# Replacements at the interface of a nanobody and a Streptomyces SsgA-family regulator

## Starting design

The target is an SsgA-family regulator of sporulation and cell division from Streptomyces; the sequence may cover only one of its domains. The binder is a nanobody. Every structure here is a computed model, and every binding outcome is a prediction drawn from such models, not a measurement.

Target sequence: MTVHVETVLNVPLDDGRLMPTRMGIAAELTPTPGLVVFPKLIDLFDYDDTIWHVTHVATGRMLPIDFPTDAHASAYAAAVGDLADWTSPTPTIDVPALIARADVHDGTVHQRVLDALTRKEN

Starting binder sequence: QVQLVESGGGLVQPRGSLRLSCAASGFTITDFTMSWYRQAPGKEREMVSTIEADSNDTNYSDSVKGRFTISRDNAKNTVYLHMNSLKPEDTAVYYCNAERKRLSPWGQGTQVTVSS

A model of the two together, with the target as the first chain:
């Protein structure tokens, strides 16, 4: 189900910087309040709908996991609903638990997050 | 850098006129549906007027039809809202919006106040 939400998206610029932009988006509703599904943002007016993200509406930030379809992303959003109050703009997130649930939903965790967890383990 | 910047708001007497401007940078306004919205205190934001991408097809809410005119100047990459016969009920923050696909960036808004 598509919903229109307003949030602040970090829009990639040509020089690699991220620009926070107040944006209306047509996103997909999930069973978890505060989380929606949106395709990978490319720039201010374009996106790649072969890659899907779970977006935290209050902050406009995506969870750092790529999904192959909107349905995979939505199932993941439902599965992580108990890990934080996703309606809060400042959720306390158990990052290892969040990451651990990605594989079951065909999510690909961004490498920078995996690298950070490996360094902390040592 | 992509921006929408509204200007031209202010205090005006009833039956007065005002021209709002929405200057866009970082994209070409003719590729987008450009709109004016407004939001009065305690009310939901409402559509005022639109101008379609590629065409000059325009639409107006019933409350402003015949009084307001949307236009664009492609050389300046700017959309205008010409407001005539202003009424106190036109008092609101006016927002510019560009829309394509799933994305619709908003400007910051400009205040219009029609004194009674």
């Amino acid at each position: 189900m598509t919903v229109h939400v307003e949030t602040v998206l970090n829009v990639p610029l040509d020089d690699g910087r991220l620009m926070p932009t107040r944006m209306g988006i047509a996103a997909e509703l999930t069973p978890t309040p505060g989380l929606v599904v949106f395709p990978k943002l490319i720039d201010l007016f374009d996106y790649d709908d072969t890659i899907w993200h779970v977006t935290h509406v209050a902050t406009g930030r995506m969870l750092p996991i790529d999904f192959p379809t909107d349905a995979h992303a939505s199932a993941y959003a439902a599965a992580v609903g108990d890990l934080a109050d996703w309606t809060s703009p400042t959720p306390t997130i158990d990052v290892p638990a969040l990451i651990a649930r990605a594989d079951v939903h065909d999510g690909t965790v961004h490498q920078r997050v995996l690298d950070a967890l490996t360094r902390k383990e040592n | 850098q992509v921006q929408l910047v509204e200007s031209g708001g202010g205090l005006v007497q009833p039956r007065g006129s005002l021209r709002l401007s929405c200057a866009a940078s970082g994209f070409t306004i003719t590729d987008f549906t450009m709109s004016w919205y407004r939001q009065a205190p305690g009310k939901e934001r409402e559509m005022v007027s639109t101008i379609e991408a590629d065409s000059n097809d325009t639409n107006y809410s019933d409350s402003v039809k015949g009084r307001f005119t949307i236009s664009r100047d492609n050389a300046k990459n700017t959309v205008y809202l010409h407001m005539n016969s202003l009424k106190p009920e036109d008092t609101a923050v006016y927002y510019c919006n560009a829309e394509r696909k799933r994305l619709s960036p908003w400007g910051q808004g400009t205040q219009v106040t029609v004194s009674s």

Residues are numbered sequentially along each chain, not by an antibody scheme. In the starting model, the binder's third loop (CDR3) lies along a target strand. The backbones of binder Arg102, Ser104 and Trp106 hydrogen-bond with those of target Ala26, Gly24 and Arg22. The side chain of Arg102 also forms a salt bridge with target Glu28, and Lys101 forms one with target Asp46. Leu103 packs among target Met23, Phe38, Leu41, Phe45 and Tyr47, while Pro105 covers Met23, Leu44 and Phe45. Phe27 and Phe32, in the first loop (CDR1), also rest on Phe45. This design is the first incumbent.

## Lys28, Asn102 and Met103

As a variant of the incumbent, the candidate with threonine 28 to lysine, arginine 102 to asparagine and leucine 103 to methionine is a weaker predicted binder of the target. The incumbent stays. Thr28 has no steady target contact, whereas Arg102 and Leu103 are central to the interface. The new complex is not modelled reliably, so its contacts cannot explain the loss.

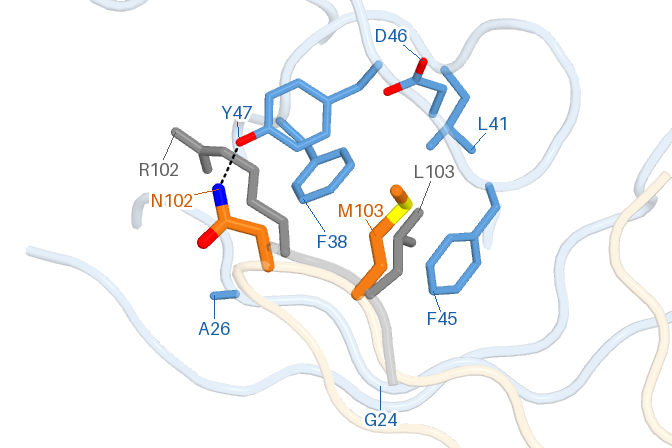
Close-up of arginine 102 to asparagine and leucine 103 to methionine near target Ala26, Phe38, Phe45 and Tyr47, with old side chains gray, new ones orange and target residues blue. Each close-up shows one of several predicted models, with close polar atoms joined by dashes; the description keeps to bonds found in a majority of the models.

## Lys29, Asn102 and Met103

Once isoleucine 29 is changed to lysine, arginine 102 to asparagine and leucine 103 to methionine, the binder is predicted to grip the target more tightly than the incumbent does. All three replacements carry forward. Asn102 keeps the backbone bond to Ala26 and gains a hydrogen bond to Tyr47, but gives up the salt bridge with Glu28. Met103 keeps every contact of Leu103, and Lys29 touches nothing steadily. These contacts do not account for the gain. The previous candidate shares two of the replacements, so the difference between the two lies in residues 28 and 29.

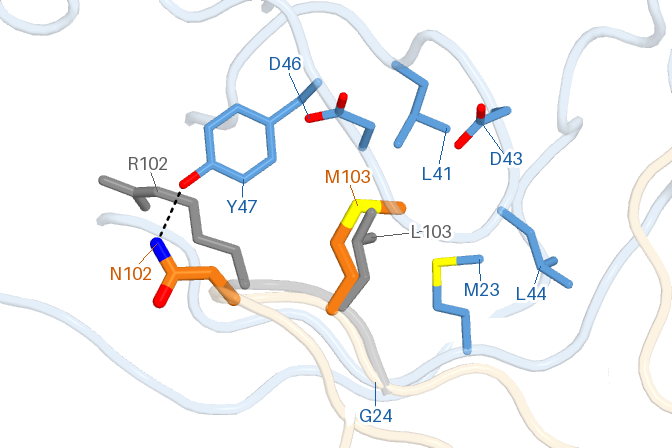
Close-up of arginine 102 to asparagine and leucine 103 to methionine near target Met23, Leu41, Asp46 and Tyr47.

## Val29, Asp55 and Lys102

Following lysine 29 to valine, serine 55 to aspartate and asparagine 102 to lysine, this candidate is predicted to bind the target far more weakly. The incumbent stays. Lys29 and Ser55 have no steady contact beforehand; Asn102 bonds with Ala26 and Tyr47. No dependable pose emerges for the variant, so the drop cannot be assigned to one replacement.

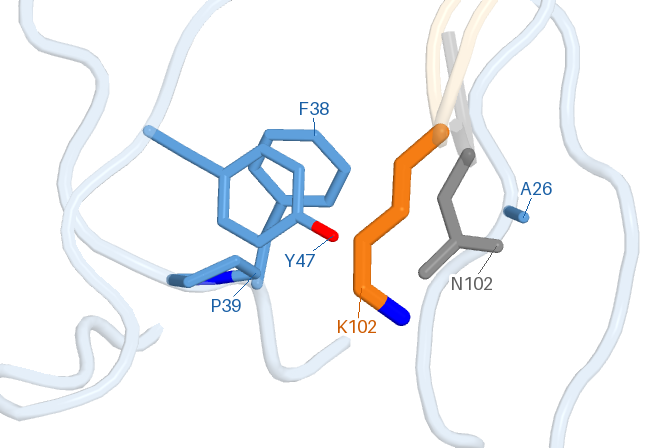
Close-up of asparagine 102 to lysine near target Ala26, Phe38, Pro39 and Tyr47.

## Ser29, Gln101 and Tyr105

Relative to the incumbent, lysine 29 to serine, lysine 101 to glutamine and proline 105 to tyrosine make the binder a far poorer predicted binder of the target. None is kept. Lys101 pairs with Asp46 in the incumbent, and neutral glutamine cannot replace that charge, which may contribute. The model of the variant is too uncertain to show what Tyr105 does.

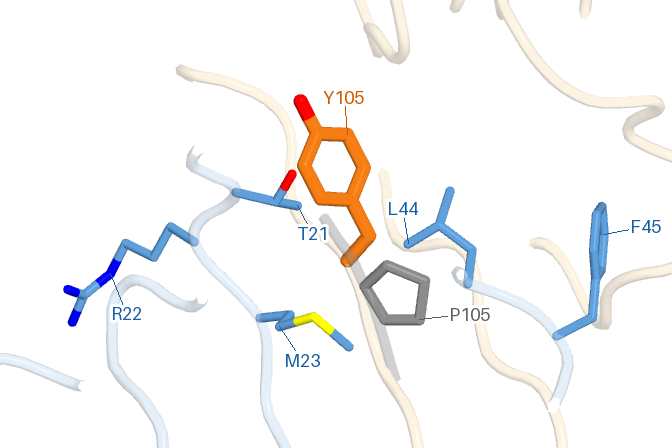
Close-up of proline 105 to tyrosine near target Thr21, Met23, Leu44 and Phe45.

## Arg27, Lys100 and Lys104

As a variant of the incumbent, the candidate with phenylalanine 27 to arginine, arginine 100 to lysine and serine 104 to lysine is a weaker predicted binder of the target. The incumbent stays. Arg27 loses the packing on Phe45. Lys100 still packs there but drops a hydrogen bond to the Phe45 backbone, and Lys104 keeps only the backbone bond to Gly24. The likely cause is this combined loss of nonpolar and polar contacts, though no single share can be separated.

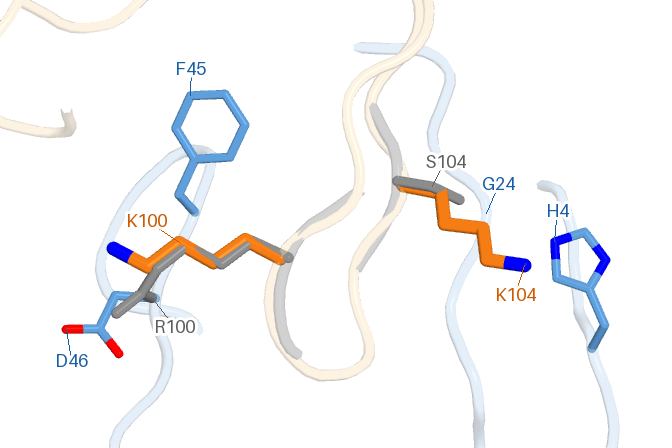
Close-up of arginine 100 to lysine and serine 104 to lysine near target His4, Gly24, Phe45 and Asp46.

## Arg29 and Val104

Once lysine 29 is changed to arginine and serine 104 to valine, the binder is predicted to grip the target more loosely than the incumbent does. Neither is kept. Arg29 preserves the positive charge and, like Lys29, has no steady contact. Val104 keeps the backbone bond to Gly24, but its nonpolar side chain cannot make serine's additional hydrogen bond, a probable part of the loss. Asn102 also loses its bond to Tyr47.

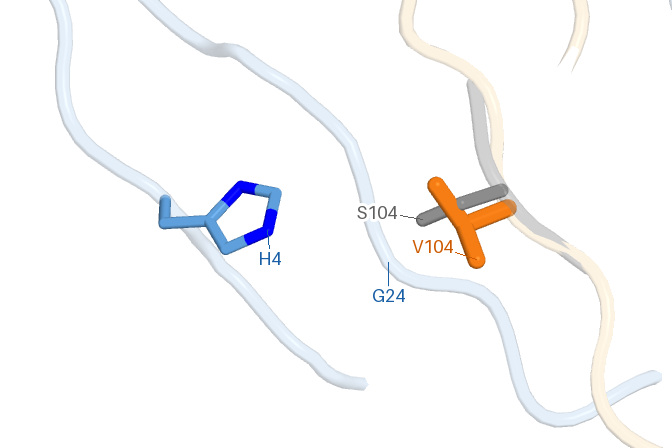
Close-up of serine 104 to valine near target His4 and Gly24.

## Tyr102, Ile103 and Glu105

Following asparagine 102 to tyrosine, methionine 103 to isoleucine and proline 105 to glutamate, this candidate is predicted to bind the target far more weakly. The incumbent stays. All three positions touch the target beforehand. The variant has no trustworthy pose, but placing a charged glutamate where proline meets Met23, Leu44 and Phe45 is plausibly unfavorable.

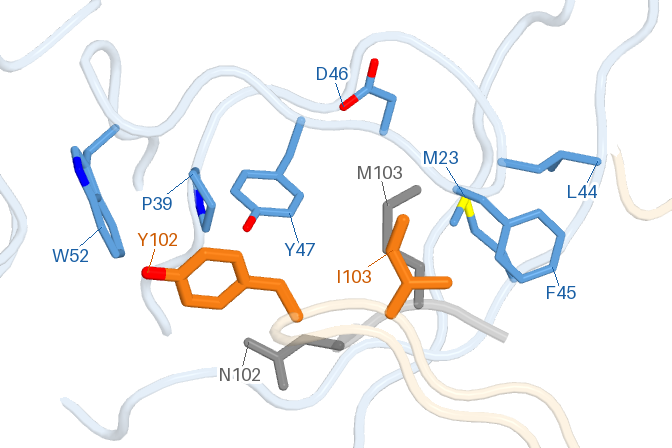
Close-up of asparagine 102 to tyrosine and methionine 103 to isoleucine near target Met23, Phe45, Tyr47 and Trp52.

## Tyr29 and Leu105

Relative to the incumbent, lysine 29 to tyrosine and proline 105 to leucine make the binder a far poorer predicted binder of the target. Neither is kept. Leu105 still packs on Phe45 but loses Met23 and Leu44, so being nonpolar is apparently not enough at this position. Tyr29, like Lys29, makes no steady contact, yet it removes a positive charge, so the cause remains shared.

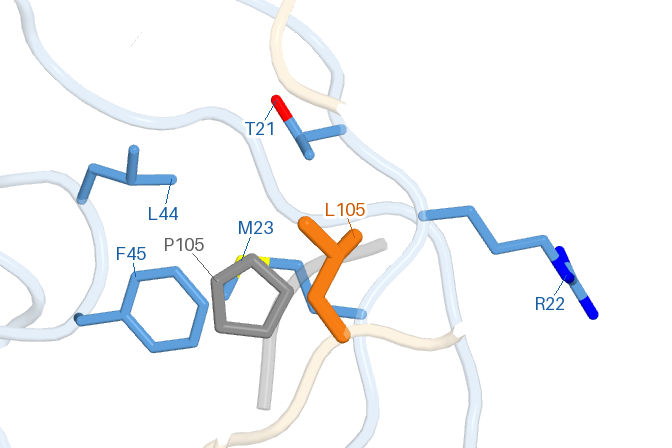
Close-up of proline 105 to leucine near target Met23, Leu44 and Phe45.

## Val29, Lys102 and Leu103

As a variant of the incumbent, the candidate with lysine 29 to valine, asparagine 102 to lysine and methionine 103 to leucine is a far weaker predicted binder of the target. The incumbent stays. Lys102 keeps the backbone bond to Ala26 and adds packing on Pro39 and Tyr47, while Leu103 reproduces methionine's contacts. Elsewhere, Arg100 no longer packs on Phe45. These modest shifts do not explain so large a drop.

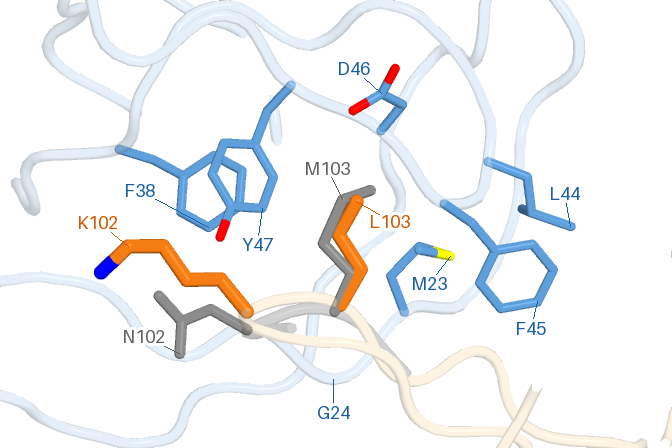
Close-up of asparagine 102 to lysine and methionine 103 to leucine near target Met23, Phe38, Phe45 and Tyr47.

## Tyr27, Leu98 and Pro102

Once phenylalanine 27 is changed to tyrosine, alanine 98 to leucine and asparagine 102 to proline, the binder is predicted to grip the target far more loosely than the incumbent does. None is kept. Tyr27 and Leu98 still pack on Phe45. Pro102 retains the backbone bond to Ala26 but cannot make asparagine's side-chain bond to Tyr47. Nearby, Lys101 loses its salt bridge with Asp46, and Met103 leaves Phe45. Disruption along this loop probably underlies the result, whichever replacement starts it.

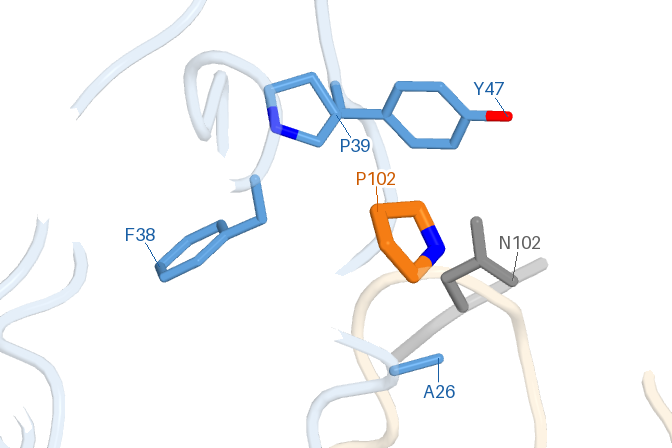
Close-up of asparagine 102 to proline near target Ala26, Phe38, Pro39 and Tyr47.

## Ile31 and Lys52

Following aspartate 31 to isoleucine and glutamate 52 to lysine, this candidate is predicted to bind the target more strongly. Both carry forward. Neither position, in CDR1 or CDR2, has a steady contact before or after, so direct contacts do not explain the gain. Both replacements remove a negative charge, which may suit a target site containing Glu6, Glu28, Asp43 and Asp46.

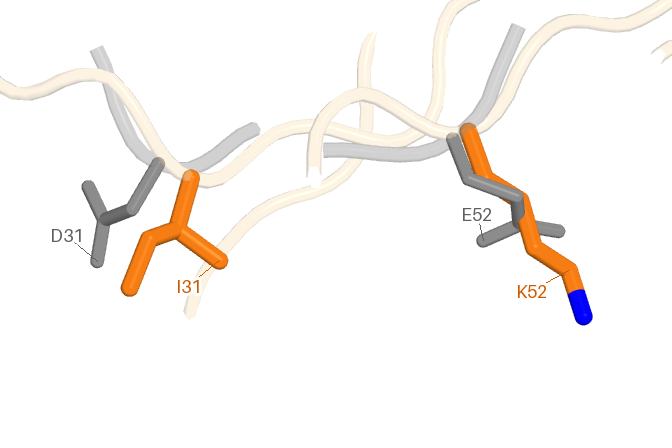
Close-up of aspartate 31 to isoleucine and glutamate 52 to lysine, with no target residue close enough to be drawn.

## Ile32, Ala100 and Glu105

Relative to the incumbent, phenylalanine 32 to isoleucine, arginine 100 to alanine and proline 105 to glutamate make the binder a far poorer predicted binder of the target. The incumbent stays. Arg100 packs on Phe45 and hydrogen-bonds to its backbone; alanine's small side chain cannot form that bond, a possible contributor. The variant's own pose is unreliable.

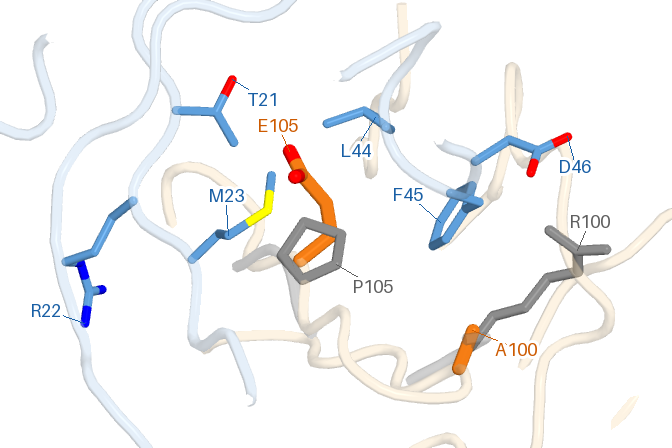
Close-up of arginine 100 to alanine and proline 105 to glutamate, laid onto the earlier design's pose, near target Met23, Leu44, Phe45 and Asp46.

## Leu27, Phe103 and Arg105

As a variant of the incumbent, the candidate with phenylalanine 27 to leucine, methionine 103 to phenylalanine and proline 105 to arginine is a far weaker predicted binder of the target. None is kept. All three positions meet Phe45 beforehand. A charged arginine probably fits poorly in proline's nonpolar surroundings, but without a firm model the blame cannot be divided.

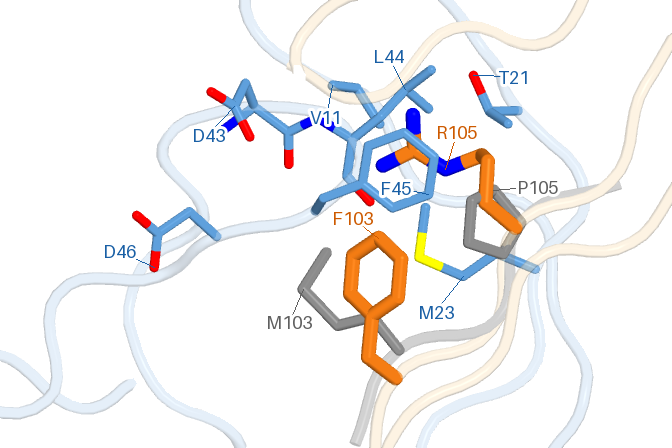
Close-up of methionine 103 to phenylalanine and proline 105 to arginine, laid onto the earlier design's pose, near target Met23, Leu44, Phe45 and Asp46.

## Val27, His32 and Arg102

Once phenylalanine 27 is changed to valine, phenylalanine 32 to histidine and asparagine 102 to arginine, the binder is predicted to grip the target more tightly than the incumbent does. All three carry forward. Arg102 restores the salt bridge with Glu28, the side-chain bond to the Ala26 backbone, and packing on Pro39, Tyr47 and Trp52. Its opposite charge to Glu28 likely helps. Val27 still packs on Phe45, while His32 has no steady contact. Arg45 loses a salt bridge with Glu6, evidently without cancelling the gain.

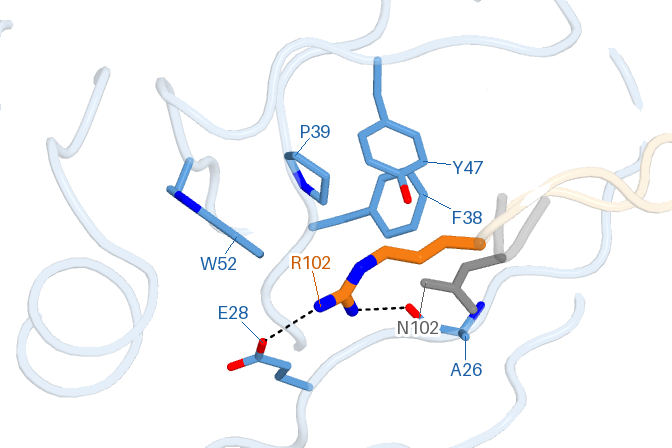
Close-up of asparagine 102 to arginine near target Ala26, Glu28, Tyr47 and Trp52.

## Ile29, Glu52 and Leu103

Following lysine 29 to isoleucine, lysine 52 to glutamate and methionine 103 to leucine, this candidate is predicted to bind the target far more weakly. The incumbent stays. Lys29 now pairs with Asp46 in the incumbent, and uncharged isoleucine cannot, a likely part of the loss. Leu103 keeps most of methionine's packing but misses Leu44. Arg100 also loses its bond to the Phe45 backbone.

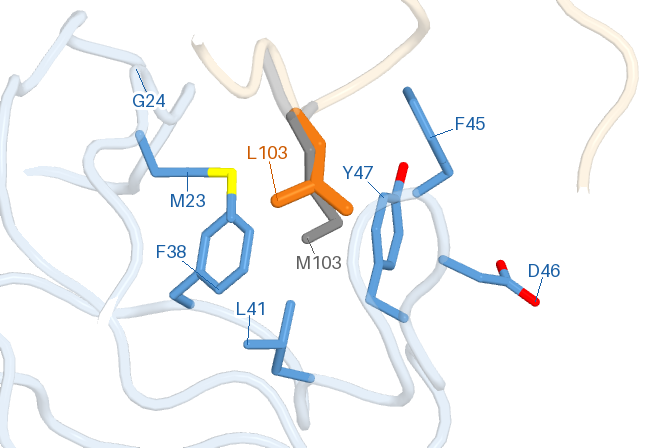
Close-up of methionine 103 to leucine near target Met23, Phe38, Leu41, Phe45 and Tyr47.

## Asn29 and Tyr105

Relative to the incumbent, lysine 29 to asparagine and proline 105 to tyrosine make the binder a far poorer predicted binder of the target. Neither is kept. Neutral Asn29 cannot form the salt bridge with Asp46, which probably matters. Tyr105 packs on Thr21, Met23 and Phe45 but leaves Leu44, and framework residues Val2 and Ala24 lose their packing on Phe45.

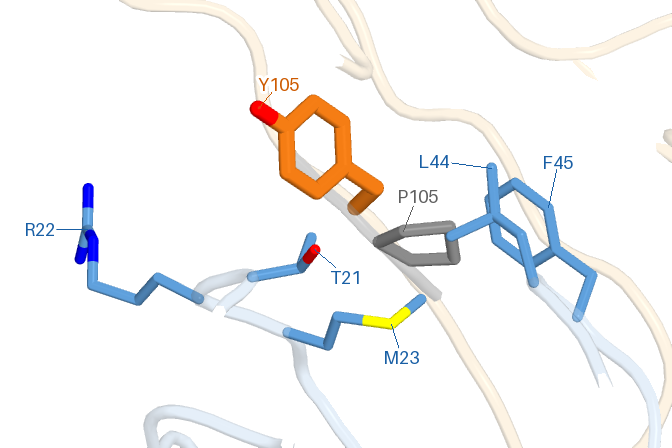
Close-up of proline 105 to tyrosine near target Thr21, Met23, Leu44 and Phe45.

## The best design

The best design is the incumbent containing Val27, Lys29, Ile31, His32, Lys52 and Met103, with Arg102 as at the start. It is predicted to bind far more strongly than the starting design.

Best binder sequence: QVQLVESGGGLVQPRGSLRLSCAASGVTKTIHTMSWYRQAPGKEREMVSTIKADSNDTNYSDSVKGRFTISRDNAKNTVYLHMNSLKPEDTAVYYCNAERKRMSPWGQGTQVTVSS

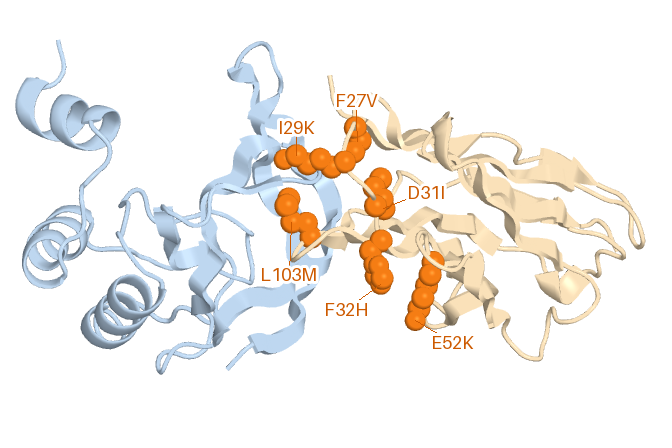
The whole final complex, with the target pale blue, the binder pale orange and the side chains that differ from the start shown as orange spheres.

## What this target wants from a binder

The predictions favor a CDR3 that pairs with the target strand through residues 102, 104 and 106. At 102, a long, positively charged side chain that reaches Glu28 looks best: arginine returns in a stronger candidate, while lysine, tyrosine and proline appear only in far weaker ones. Asparagine is tolerated in one improvement. At 104, serine's small polar side chain is favored, since lysine and valine both lose its bond to Gly24.

Around Phe45, the binder needs compact nonpolar contact. Proline 105 is the clearest case: tyrosine, glutamate, leucine and arginine all accompany large predicted losses, though never alone. Methionine suits 103, but its advantage over leucine is not isolated. Valine serves at 27, where arginine loses the contact. Arginine at 100 adds a bond to the Phe45 backbone that lysine and alanine do not supply.

Positive charge near Asp46 also appears useful. Every candidate that replaces Lys29 with an uncharged residue fares far worse, always alongside other changes. Away from direct contact, the predictions favor avoiding acidic residues at 31 and 52, although those two effects remain unseparated.